# Editing a minibinder against PilZ

The binder covers a stretch of β-strands and neighbouring loops on PilZ, a type IV fimbriae assembly protein from Acidithiobacillaceae. Leucine, methionine and alanine make much of this surface nonpolar, while the loops add arginine and asparagine side chains.

Target sequence: MELQAEAGGAAKALSVVLRDATAVQRYYMPNIKGGGVLVETLNLLPIGTEVLLMITLPDGQPRAPVMGKVVWVTPPDNREGRPPAIGVQFVNDRSGVLIRIQNALSGLPRNDGEVLSF

Starting binder, 64 residues: MSEEKIYKEIFERFLKWLKKKHPKEYKEYIKNGNGEYEYSFVYEMSDEIMDKFEEFIEEEEKNQ

A model of the two together, with the target as the first chain:
Amino acid sequence: MELQAEAGGAAKALSVVLRDATAVQRYYMPNIKGGGVLVETLNLLPIGTEVLLMITLPDGQPRAPVMGKVVWVTPPDNREGRPPAIGVQFVNDRSGVLIRIQNALSGLPRNDGEVLSF
Amino acid sequence: MSEEKIYKEIFERFLKWLKKKHPKEYKEYIKNGNGEYEYSFVYEMSDEIMDKFEEFIEEEEKNQ
């Protein structure tokens, strides 16, 4: 059976592993409504694609499922040679992943976690 | 696509993969009545099934 389809057709699951609070801070996207994560991947799913995220957080709790929607992708011209990535917005966050992310970040000093100033 | 349809498609691919790669675990999973998609699938996996599900995700990501 072939699962390939047009953009937004084939359902995908992605594993996102955030091993410590620094990783959470690096990949968490706080400016996305409801929260989101940046996922480095060569499979640049189209904007609007819905995916299952399985998120591992550094809080010792079980991996958390959350539905996501792709809201950003690496620009097509890739002028800076950046690693390919997609930005995935959390939707229907029944696992409470956003709260768990915020708790993981609360273990950082505020100036490190919020502003990163000296 | 609705959340249920996405999870159901993923579940069906996972089940086929589990049968092929881990037939003992598959047989036990089916014996416990898990041959049909239920909405609770992603929320109620045992630790053993969760580990297999992560393995499945990793294999699909590599085979992109």

The binder meets this surface mainly through helix 1, helix 3 and the loop preceding helix 3. All structures and binding effects here are computed, not measured. Each variant is made from, and compared with, the current lead, meaning the best design so far.

## R13Y

Can tyrosine replace Arg13 in the binder's helix 1? The variant ranks far worse and is dropped. Arg13 hydrogen-bonds to the backbone of target Ala11, whereas the tyrosine variant cannot be placed reliably on PilZ. A stiff ring probably cannot reproduce the bond made by arginine's long, flexible side chain.

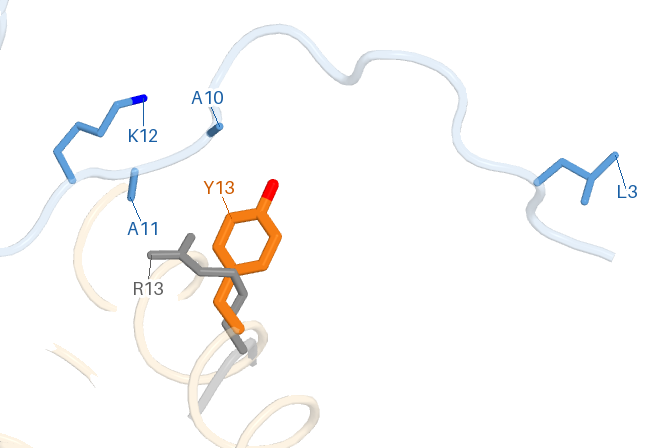
R13Y beside target Ala10, Ala11 and Lys12, with the old side chain gray, the new one orange and target residues blue. In every panel, a dashed line is a polar contact in that particular model; some don't hold up in repeat predictions, and the text doesn't count them.

## Y7G

What happens when Y7G removes a side chain from helix 1? The edit is predicted to weaken binding, so Tyr7 stays. Its ring rests on target Leu52 and Met67, while glycine makes no lasting contact. The cost may come from uncovering this nonpolar patch, and from glycine's tendency to loosen helices.

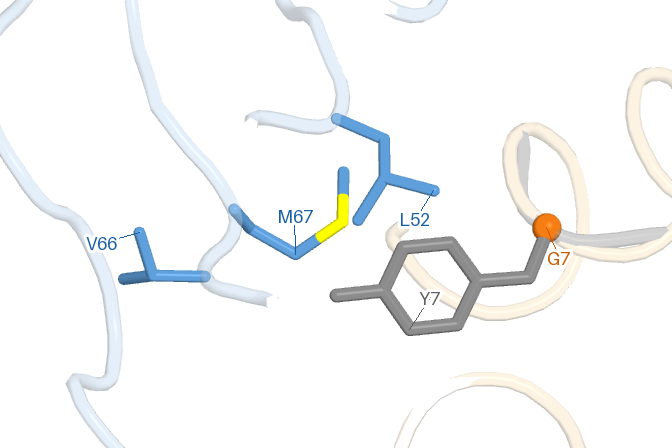
Y7G near target Leu52, Val66 and Met67.

## I10W

How does tryptophan fare in place of Ile10 in helix 1? It brings a large predicted loss and is discarded. Binder Ile10 nestles among target Ala11, Lys12, Ala13 and Leu52. With tryptophan, no dependable binding arrangement emerges, suggesting that the double ring is too bulky for this space.

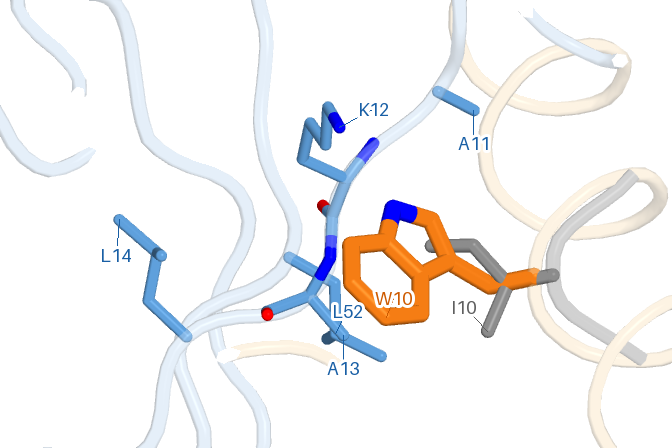
I10W overlaid on the earlier pose, with target Ala11, Lys12, Ala13 and Leu52.

## I6E

What does a negative charge do at position 6 of helix 1? I6E ranks far worse and is not kept. Binder Ile6 lies against target Ala11, Glu50 and Met67, but the variant's placement is uncertain. Glutamate would plausibly give up nonpolar packing while bringing a like charge close to target Glu50.

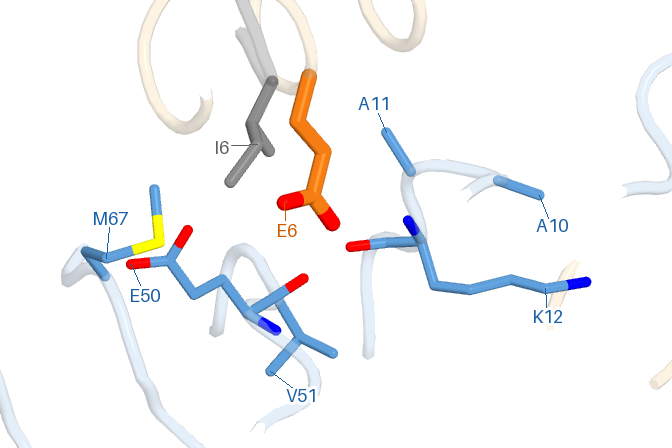
I6E overlaid on the earlier pose, with target Ala11, Glu50 and Met67.

## I10M

Can methionine stand in for binder Ile10? I10M is predicted to weaken binding greatly, leaving the current lead unchanged. Isoleucine's fit against target Ala11 to Ala13 and Leu52 gives way to a poorly defined complex. Nonpolar character alone seems insufficient here, and a compact, branched shape may matter.

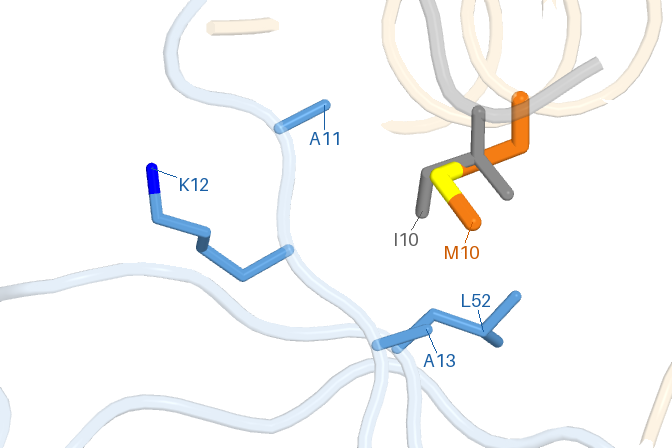
I10M among target Ala11, Lys12, Ala13 and Leu52.

## I10L, M45Y and E54H

What comes of combining I10L in helix 1, M45Y in the loop and E54H in helix 3? The result is a large predicted loss, and the set is dropped. Binder Leu10 keeps isoleucine's partners, and Tyr45 leans on target Pro62 where methionine only grazed target Met54. Binder His54 retains the hydrogen bond to target Ser15 and the packing on target Arg63, but loses glutamate's salt bridge to that arginine. Binder Met50 also leaves Arg63. The missing charge pair is a likely contributor, though no edit is tested alone.

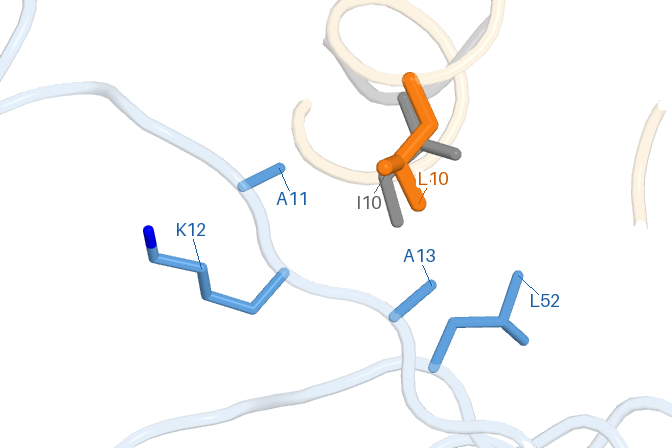
I10L beside target Ala11, Lys12, Ala13 and Leu52.

## Y7V, I10L and M50Q

What if I10L comes with Y7V in helix 1 and M50Q in helix 3? This variant ranks better and becomes the current lead, carrying all three edits. Binder Leu10 again keeps the same partners, while Val7 gives up tyrosine's hold on target Leu52 and Met67. Binder Gln50 trades methionine's packing on target Met54 and Arg63 for a hydrogen bond to Arg63, and binder Met45 now settles against Met54. The new contacts may outweigh those lost, but the gain belongs to the combination.

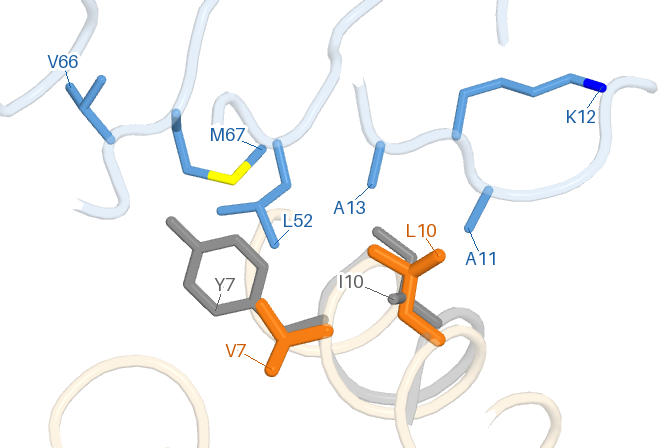
I10L and Y7V with target Ala11, Lys12, Ala13, Leu52 and Met67.

## F11L

Does exchanging Phe11 for leucine in helix 1 matter? Predicted binding is essentially unchanged, and the current lead keeps phenylalanine. Neither side chain touches PilZ consistently, which fits a position outside the interface.

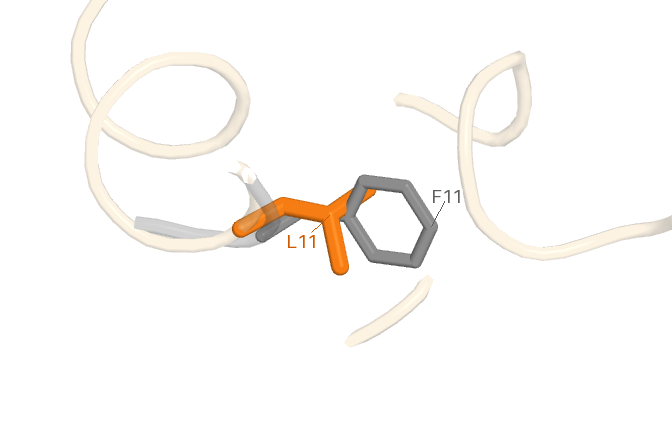
F11L, with no target residue close enough to draw.

## I6A

Is alanine enough at binder position 6? I6A ranks far worse and is set aside. Isoleucine spans target Ala11, Glu50 and Met67, and without it the binder has no well-defined placement. A lone methyl group probably cannot fill that space. Together with I6E, this points to a need for nonpolar bulk.

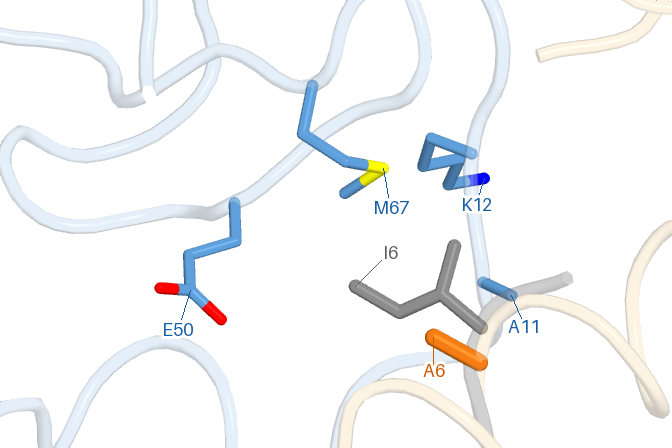
I6A overlaid on the earlier pose, with target Ala11, Glu50 and Met67.

## M1I, V42A and Q64R

How does the binder respond to M1I and Q64R at its ends, plus V42A in the loop? The predicted loss is large, and none is kept. In the current lead, Val42 sits on target Leu52 and Pro65, while Met1 only brushes target Glu50, and Gln64 target Lys12 and Asn43. The variant yields no trustworthy complex. Shrinking Val42 is a plausible cause, but its effect cannot be separated from the others.

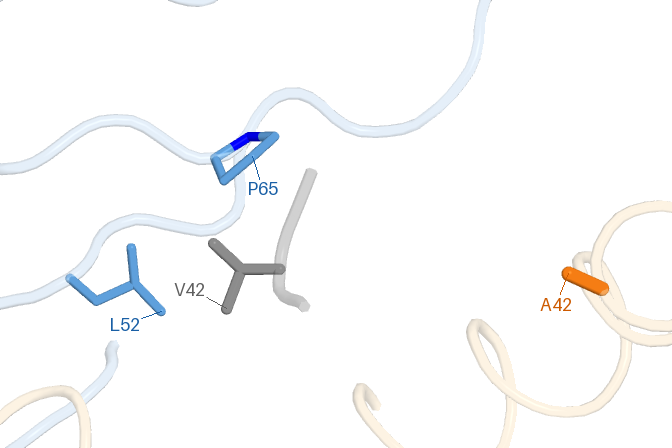
V42A overlaid on the earlier pose, with target Leu52 and Pro65.

## I57L

Can leucine replace its isomer Ile57 in helix 3? I57L is predicted to weaken binding sharply, so isoleucine remains. It reaches target Ala13, Leu14 and Met54, whereas leucine keeps only Ala13. Binder Met45 also loses target Met54, and binder Gln50 loses its hydrogen bond to target Arg63. Moving one branch point appears to disturb the fit well beyond the edited residue.

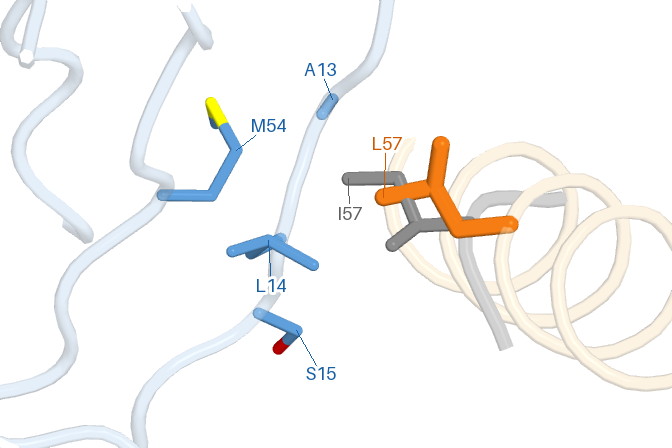
I57L beside target Ala13, Leu14, Ser15 and Met54.

## M1Y, E54Y and E61N

What follows from M1Y at the binder's start, with E54Y and E61N in helix 3? The variant ranks far worse and is discarded. In the current lead, Glu54 bonds to target Ser15 and Arg63, Glu61 hydrogen-bonds to target Thr41, and Met1 skims target Glu50. The variant's contacts are too uncertain to read. As in the set containing E54H, removing the acid that pairs with Arg63 may contribute, though neither variant isolates it.

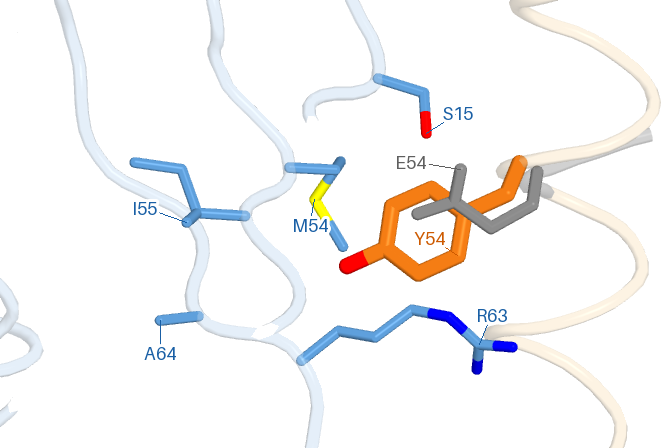
E54Y overlaid on the earlier pose, with target Ser15, Met54 and Arg63.

## Y43S

Does serine suit the place of Tyr43 in the binder's loop? Y43S gives a large predicted loss and is not adopted. Tyrosine lies against target Pro65 and Arg94, while serine scarcely reaches Pro65, and binder Met45 loses its packing on target Met54. Both side chains carry a hydroxyl, so the ring's reach and broad surface are probably what count.

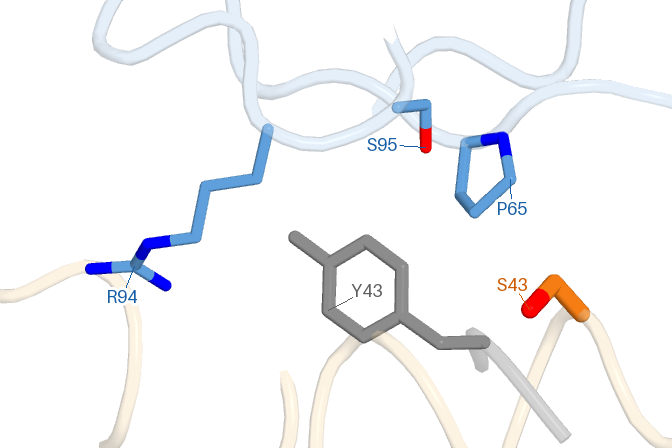
Y43S near target Pro65, Arg94 and Ser95.

## Y39P

What does proline do in place of the binder's loop residue Tyr39? Y39P is predicted to strengthen binding and joins the current lead. Tyrosine makes only glancing contact with target Arg94, and proline has no steady partner, so contacts do not explain the gain. Proline might restrict the loop to a useful shape.

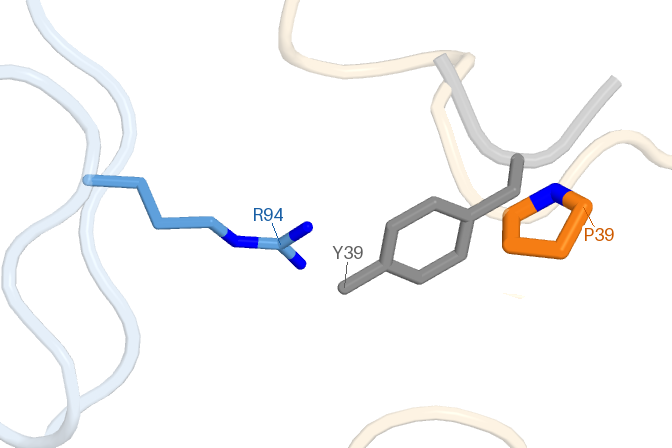
Y39P with target Arg94.

## Y43F, D47N and E61M

How does Y43F in the loop fare alongside D47N and E61M in helix 3? Together they rank far worse and are dropped. Beforehand, binder Tyr43 rests on target Pro65 and Arg94, binder Asp47 has no regular partner, and binder Glu61 just reaches target Thr41. Afterwards, the binder cannot be positioned with confidence. Losing tyrosine's hydroxyl could matter, as could removing two negative charges from a binder that faces arginines, but the cause is unresolved.

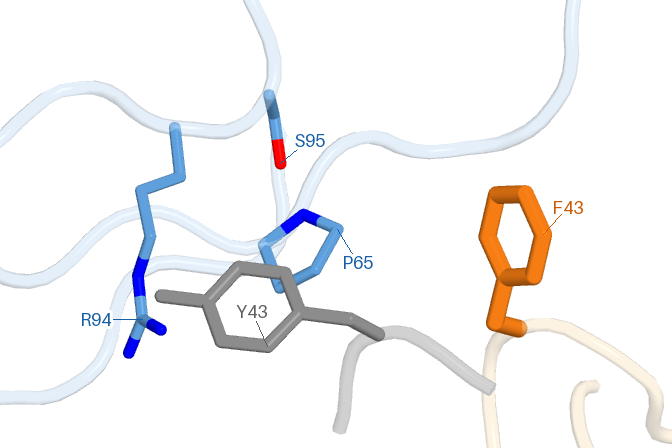
Y43F overlaid on the earlier pose, with target Pro65, Arg94 and Ser95.

## V7L

What happens when V7L lengthens a side chain in helix 1? The edit brings a predicted gain and is carried forward. Valine hardly meets target Met67, while leucine covers both Met67 and Leu52, as the original tyrosine did. Read with Y7G, this suggests that covering the patch helps. Leucine also generally suits helices better than valine.

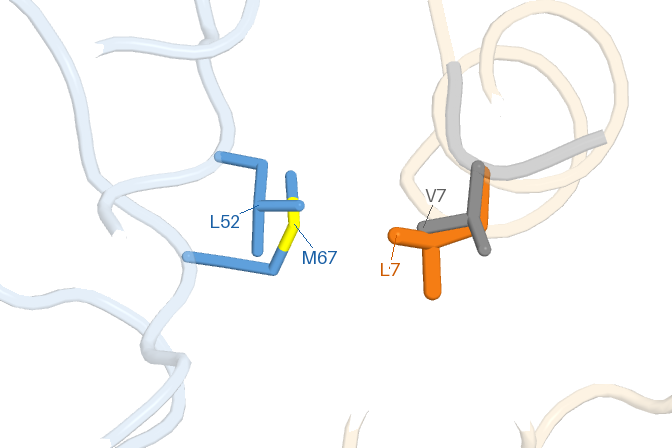
V7L beside target Leu52 and Met67.

## Q50F

Can phenylalanine take over from Gln50 in helix 3? Q50F ranks worse, so glutamine stays. In the current lead it lies against target Arg63 and hydrogen-bonds to its backbone. Phenylalanine contacts target Met54 and Arg63, but its ring cannot make that bond. Neither the extra packing nor a new backbone hydrogen bond between binder Asp47 and target Arg63 appears to compensate.

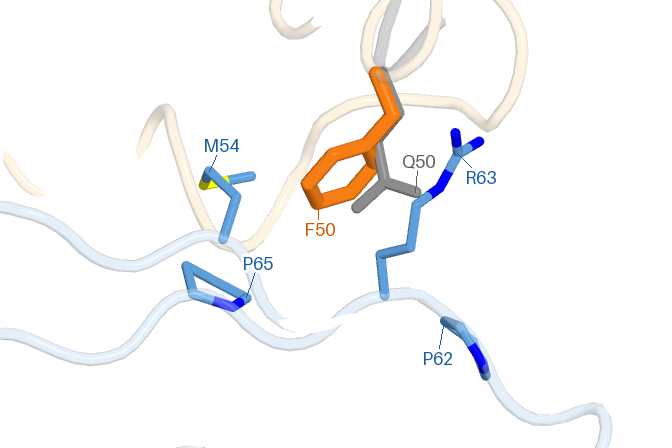
Q50F near target Met54, Pro62, Arg63 and Pro65.

## The resulting design

The best design carries Y7L (by way of valine), I10L, Y39P and M50Q. It ranks far better than the start, and its interface is predicted with confidence.

Final sequence: MSEEKILKELFERFLKWLKKKHPKEYKEYIKNGNGEYEPSFVYEMSDEIQDKFEEFIEEEEKNQ

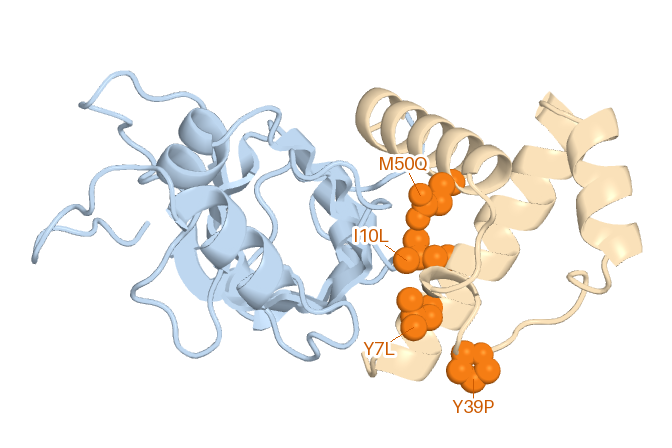
The final complex, with PilZ pale blue, the binder pale orange and side chains that differ from the start as orange spheres.

## What PilZ wants from a binder

In helix 1, the predictions favor branched nonpolar side chains: Ile6, Leu7 and Leu10 together cover target Ala11 to Ala13, Leu52 and Met67. Binder Arg13 adds a hydrogen bond to the target's backbone.

In helix 3, they favor isoleucine at position 57, against target Ala13, Leu14 and Met54, and polar partners for target Arg63. Binder Gln50 supplies a hydrogen bond there, and Asp51 and Glu54 supply salt bridges, although neither acid is tested alone. Binder Phe53, never edited, covers target Leu52 and Met54. In the loop, the preferred design has Pro39, with Val42 and the Tyr43 ring on target Pro65.

The predictions argue against charge or a tiny side chain at binder position 6, glycine at 7, tryptophan or methionine at 10, tyrosine at 13, serine at 43 and phenylalanine at 50. Even close substitutes need checking site by site: leucine replaces isoleucine at position 10 in the best design, yet the same swap at 57 brings a large predicted loss.